# Substitutions in a minibinder against a Rhizobium curlin associated repeat-containing protein

Target, the curlin associated repeat-containing protein from Rhizobium: MSTRTLLFSAAFALVSTAAFAGGNVSVTSQSGNGNVSAIGQVGHGNFAGIGQVGKGNYGQSIQTGRDNISATAQFGKNNQSYTTQAGRDNLSATVQFSHGNYSETTQSGKNNTSVTVQH

Starting minibinder: NSVKVEVEGKRVRLTLTGEKNEVLYADEDALVPPRSVLAAGQRIKELNRQDPEAAVRFFLRLFDALAEVAEAN

Predicted structure:
Amino acid sequence: MSTRTLLFSAAFALVSTAAFAGGNVSVTSQSGNGNVSAIGQVGHGNFAGIGQVGKGNYGQSIQTGRDNISATAQFGKNNQSYTTQAGRDNLSATVQFSHGNYSETTQSGKNNTSVTVQH
Amino acid sequence: NSVKVEVEGKRVRLTLTGEKNEVLYADEDALVPPRSVLAAGQRIKELNRQDPEAAVRFFLRLFDALAEVAEAN
């Protein structure tokens, strides 16, 4: 199965994009104004999802290794999320509501789990 | 594999089901609790190992359900 990884910025309507490349999977969904998502994946079996609704939200997921899971959902204004995973089988899930939230998650190693919910 | 979100007032009921419509996780809370997000993340991990397309569909359904919670609050 060959799939292209798509990295997009800014959309005026809900746009969902999914890509399957090199055994990695990415999905983005943006609704509103000025939202930016950035996904970088090196390796195999990694999953990165970023969903954004609102204005000026920034989500970034960088994965290196195998079978890492990053899932990010941002609702509101000017929420910022940075996720970096290096290794295997790491799980990061981030949900931000309201405005002005900042989250930075860094995982290195195997089987680490992080969950962040900001209201 | 599905996510159901029911919003009643300030209460949120989240239900995750598997491929055979068995309930995998169910919770009811005034806010989205970290344990519910953990359960959803773990399900994405399981699906990604078996069927990455299903993991994508689950994420998008979960995202849509969370958007409803955000709009209600």

All structures and binding outcomes here came from computation rather than experiment.

## 1. Y25F

With Y25F applied, predicted binding was maintained. Binder position 25, in the third strand, made no stable contact with the target as tyrosine or phenylalanine, so the hydroxyl was apparently dispensable. The starting design remained the running best.

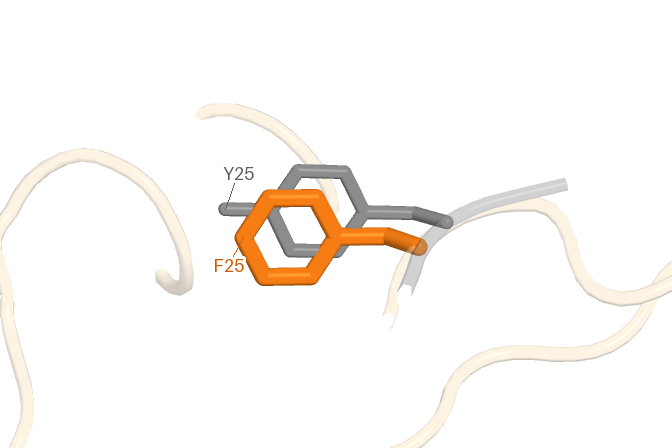
Y25F, with the old side chain gray and the new one orange; target residues, blue in these close-ups, are too distant to be drawn. Dashes in these pictures mark polar contacts in a single prediction; the text counts only contacts that most of the models share.

## 2. Y25F+A67Q

Carrying Y25F+A67Q, the binder was expected to keep about the same affinity. Its Phe25 again had no partner. In helix 2, Ala67 had rested against the target's Phe75, and the longer glutamine also reached Val53, to no evident benefit. The mutant was not kept.

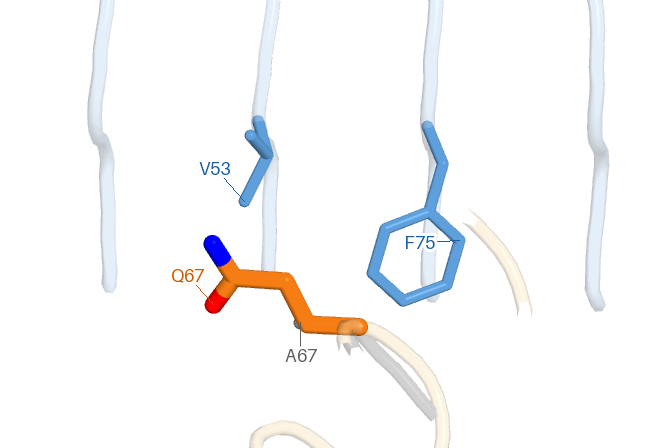
A67Q beside target residues Val53 and Phe75.

## 3. Y25F+L62W

When Y25F+L62W was introduced, predicted binding improved. In binder helix 2, Leu62 had made no lasting contact, whereas the larger tryptophan reached the target's Val95, plausibly burying more nonpolar surface. Phe25 still lacked a partner and had been neutral alone, which pointed to Trp62 as the cause. Both substitutions were carried forward in the new running best.

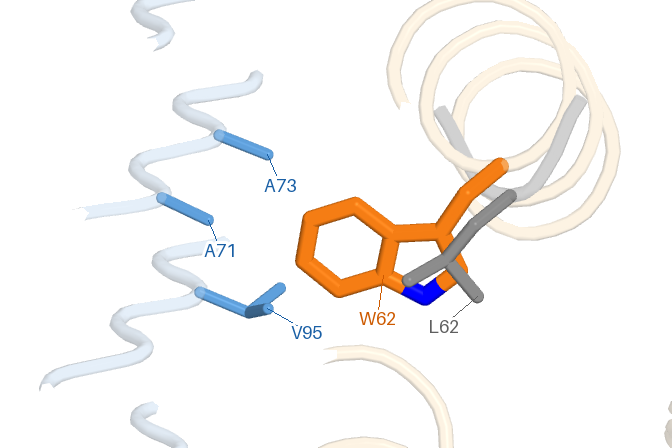
L62W with target residues Ala71, Ala73 and Val95.

## 4. V32Q+A55L

Following V32Q+A55L, the target was predicted to be bound far worse than by the running best. The binder's loop residue Val32 had lain against the target's Phe97, and Ala55, in helix 2, against Phe47. The mutant could not be placed reliably on the target. A polar amide may have suited Phe97 poorly, or leucine may have crowded Phe47; the pairing left this open. Neither was retained.

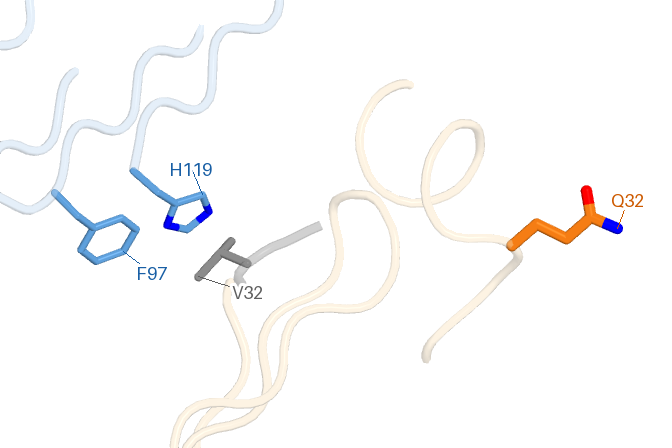
V32Q, laid onto the earlier design's pose, with target residues Phe97 and His119.

## 5. K20N

K20N left computed binding essentially unchanged. Neither lysine nor asparagine at this binder loop position engaged the target consistently, so the positive charge seemed to matter little. Lys20 stayed.

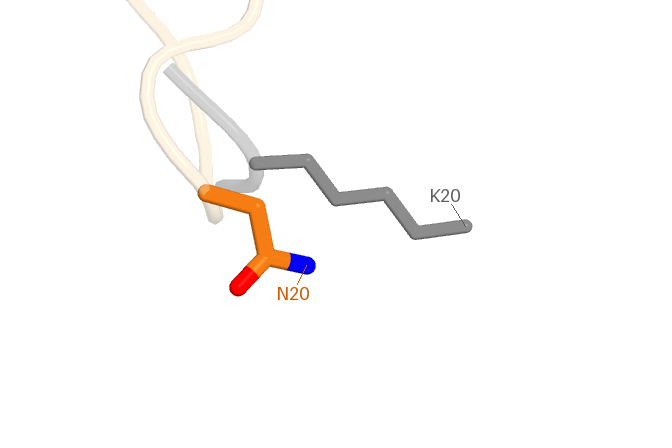
K20N, with no target residue near enough to be drawn.

## 6. D29G

Once the binder acquired D29G, the modelled complex was about as stable as before. Glycine removes a charge and loosens the backbone, but this binder loop position had no persistent target contact either way. Asp29 was retained.

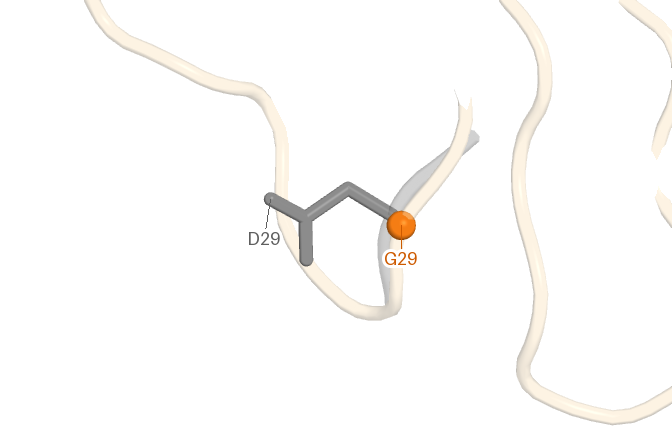
D29G, too far from the target for any of its residues to appear.

## 7. V32Y+F59I

With V32Y+F59I applied, predicted binding was sharply reduced, and no trustworthy bound arrangement emerged. The binder's Val32 had touched the target's Phe97, while Phe59, in helix 2, had covered Val27, Phe47, Gly49, Ile50 and Ala71. Isoleucine branches close to the backbone and may have fitted that surface badly, although the bulky tyrosine could also have been responsible. The mutant was discarded.

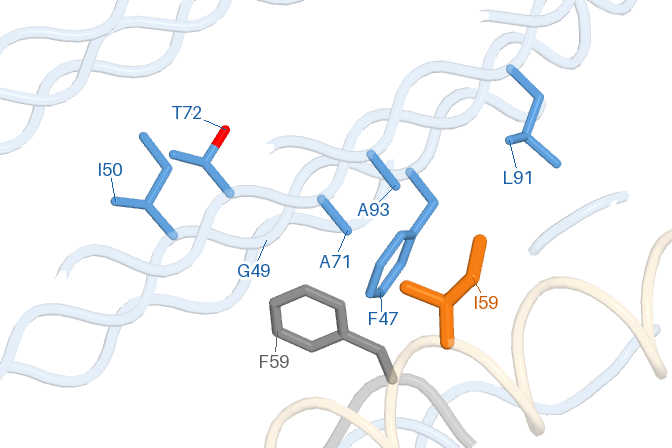
F59I among target residues including Phe47, Gly49, Ile50 and Ala71.

## 8. L31R

For the binder carrying L31R, predicted affinity held steady. In a binder loop, arginine lay against the target's His119 just as leucine had, perhaps because its long aliphatic stem offered a similar surface. The running best kept Leu31.

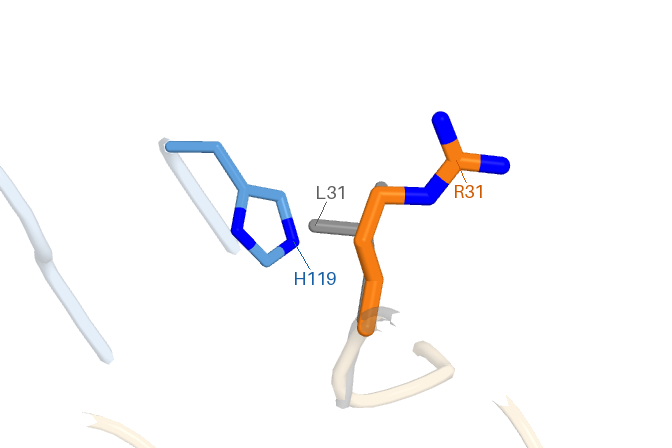
L31R next to the target's His119.

## 9. K20N+A67Q

When K20N+A67Q was introduced into the running best, modelled binding stayed about level. The binder's Asn20 found no regular partner, and Gln67 again added the target's Val53 to the existing contact with Phe75. Each substitution had appeared neutral earlier, and the pair was not adopted.

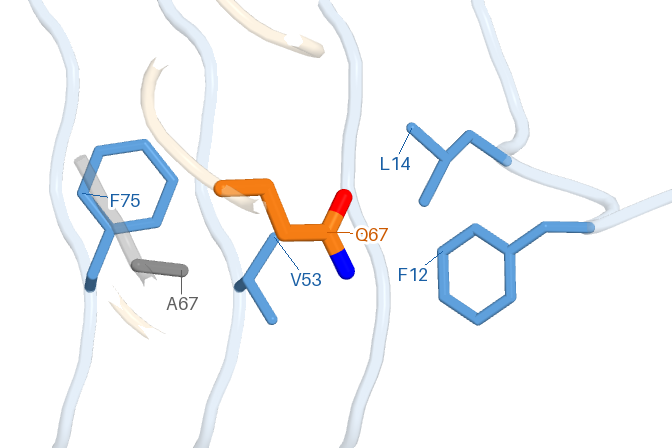
A67Q with target residues Phe12, Leu14, Val53 and Phe75.

## 10. K45R

Following K45R, the target was expected to be bound about as well as before. In binder helix 1, Lys45 had leaned on the target's Ile69 and Asp89 and hydrogen-bonded to the Asp89 backbone. Arginine kept only Ile69, while the binder's Val56 gained the target's Ala18. Either the hydrogen bond contributed little or its loss was offset. Lys45 stayed.

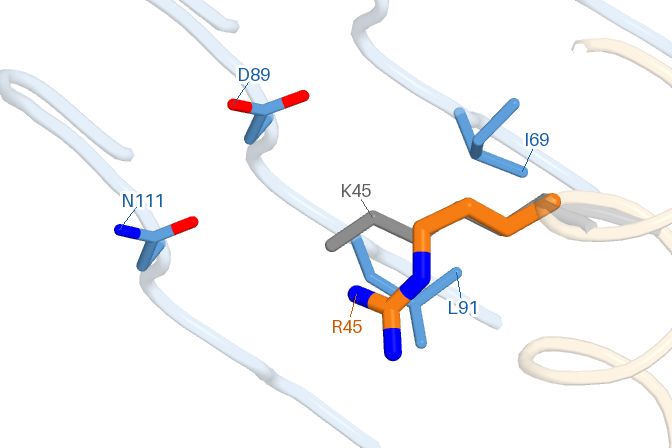
K45R near target residues Ile69, Asp89, Leu91 and Asn111.

## 11. E53Q+F59L

E53Q+F59L greatly weakened predicted binding. In binder helix 2, Gln53 reached the target's Val15, where Glu53 had lacked a stable partner. Leu59 kept the target's Val27 and Phe47 but gave up Gly49, Ile50 and Ala71.

The binder also shifted: its Val56 met Phe47, and its Phe63 traded Ser29, Gln52 and Val53 for Ile50 and Thr72. A poor fit of the branched leucine was plausible, but neither substitution was tested alone. The mutant was dropped.

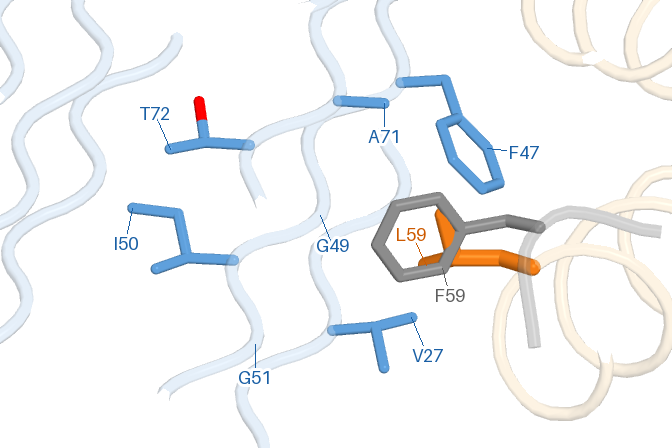
F59L with target residues including Val27, Phe47, Gly49, Ile50 and Ala71.

## 12. L38W

With the binder bearing L38W, the computed complex was roughly as stable as before. In helix 1, tryptophan sat against the target's Val115 as leucine had, suggesting room for a larger nonpolar group but no need for one. The binder's Gln42 gained the target's Leu91, while its Lys45 stopped packing against Asp89. Leu38 was retained.

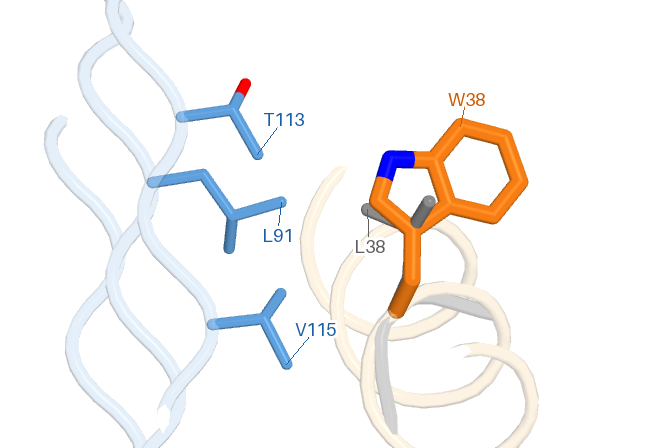
L38W beside target residues Leu91, Thr113 and Val115.

## 13. A67L

With A67L applied, predicted binding was maintained. Like glutamine, leucine at this helix 2 position kept the target's Phe75 and extended to Val53. Since neither a polar nor a nonpolar extension helped, reaching Val53 from here seemed worth little. The binder kept Ala67.

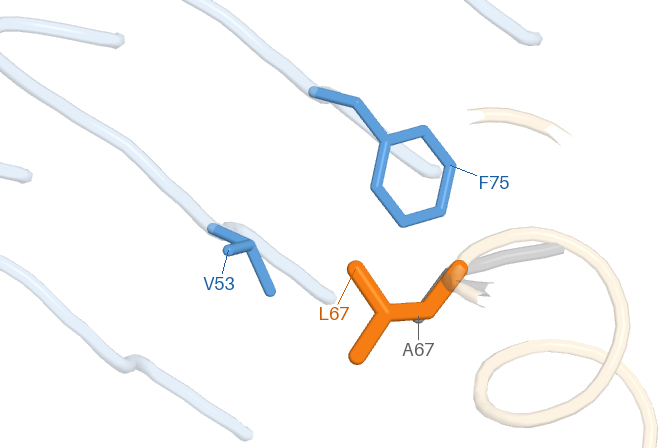
A67L with target residues Val53 and Phe75.

## 14. L38I+F63M

Carrying L38I+F63M, the binder was predicted to lose affinity. Its Ile38 preserved the contact with the target's Val115. In helix 2, Met63 held Gly51, Ala73 and Phe75 but lost Ser29, Gln52 and Val53, which phenylalanine had covered.

Elsewhere, the binder's Glu53 formed a salt bridge with Arg4 and its Val56 met Ala18, while its Pro34 and Lys45 lost their packing with Val117 and Asp89, respectively. Removing the broad ring may have been the main cost, though isoleucine could not be excluded. The mutant was set aside.

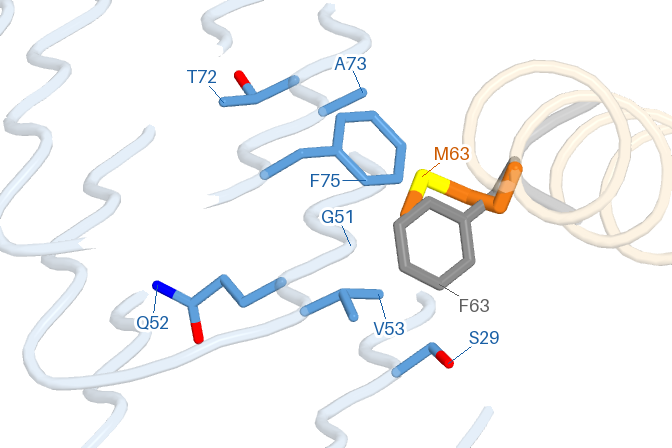
F63M among target residues including Ser29, Gly51, Gln52, Val53, Ala73 and Phe75.

## 15. L66F

When L66F was introduced, computed binding declined steeply. In binder helix 2, Leu66 had bridged the target's Phe75 and Val95. Phenylalanine kept only Phe75, and the neighbouring binder residue Ala67 lost its own contact with that ring. The rigid aromatic side chain probably fitted poorly where leucine had nestled. Leu66 stayed.

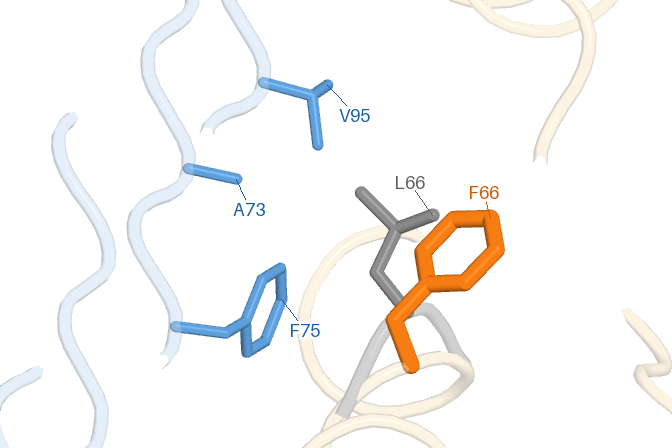
L66F with target residues Ala73, Phe75 and Val95.

## 16. P52V+F59I

Following P52V+F59I, the target was predicted to be bound much worse, with no dependable placement of the binder. Pro52, early in binder helix 2, had rested on the target's Phe20 and Val25, and Phe59 on the patch around Gly49. Both mutants containing Ile59 had now fared badly, casting suspicion on it, but losing proline could also have disturbed the start of the helix. Neither substitution was kept.

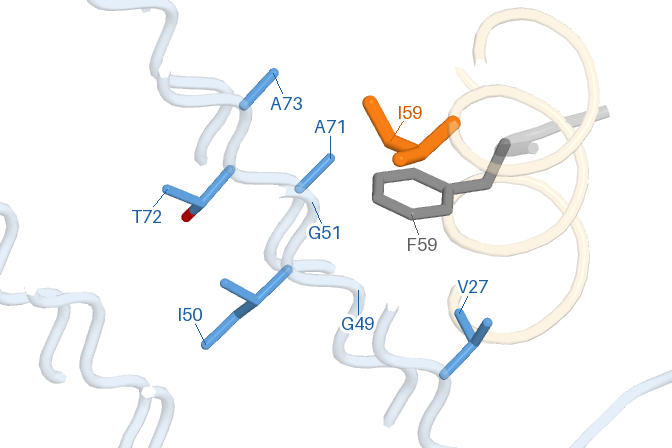
F59I, laid onto the earlier design's pose, with target residues including Val27, Gly49, Ile50 and Ala71.

## 17. F59M

F59M greatly strengthened predicted binding and gave the new running best. The binder's Met59 kept the target's Val27, Phe47 and Gly49 while releasing Ile50 and Ala71. The binder shifted, and its loop residue Lys10 gained packing with Gly100 and hydrogen bonds to the backbone of His99 and Tyr102. Binder residues Pro34, Leu60 and Phe63 lost the target's Val117, Val27 and Ser29, respectively.

Local contacts alone did not explain the gain. Flexible, unbranched methionine may have allowed a better overall seating that phenylalanine, leucine and isoleucine did not, although the last two were tested only alongside other substitutions.

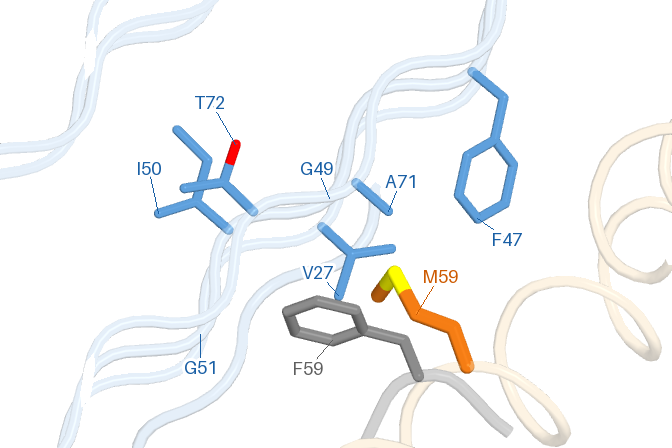
F59M with target residues including Val27, Phe47, Gly49, Ile50 and Ala71.

## What the target wants from a binder

The best design overall carried Y25F+L62W+F59M. Its interface was modelled with confidence, and it was predicted to bind far better than the starting design.

Final sequence: NSVKVEVEGKRVRLTLTGEKNEVLFADEDALVPPRSVLAAGQRIKELNRQDPEAAVRFMLRWFDALAEVAEAN

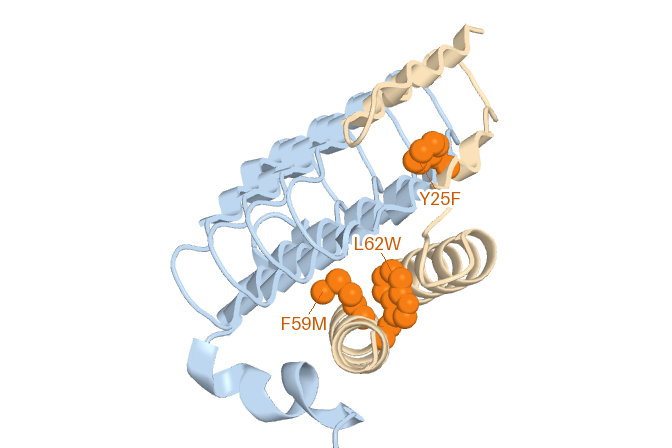
The final complex, with the target pale blue, the binder pale orange and the side chains that differ from the start as orange spheres.

The predictions favored nonpolar helix surfaces laid across the target's strands. In binder helix 2, this meant flexible methionine at 59 over the target's Val27, Phe47 and Gly49, tryptophan at 62 reaching Val95, and leucine at 66 between Phe75 and Val95. Phenylalanine at 63, over Gly51 and Ala73, was favored less certainly. In helix 1, the binder's Val37 covered the target's Ala93, Val95, Val115 and Val117, and its Ile44 met Phe47 and Ile69, though neither was varied.

The final model also showed contacts absent at the start. Binder residues from Lys10 to Asp27, including Phe25, formed backbone hydrogen bonds along the target's stretch from Tyr102 to Val117, and the binder's Asp64, Glu68 and Glu71 made polar contacts near the target's N-terminus. Their separate contributions were not tested.

Binder positions 20, 25, 29, 31, 38, 45 and 67 tolerated substitution without predicted gain, at least before the final shift. The predictions argued most directly against phenylalanine at 66. They also discouraged branched residues at 59 and replacing Val32, Pro52 or Ala55, though that evidence came only from paired substitutions.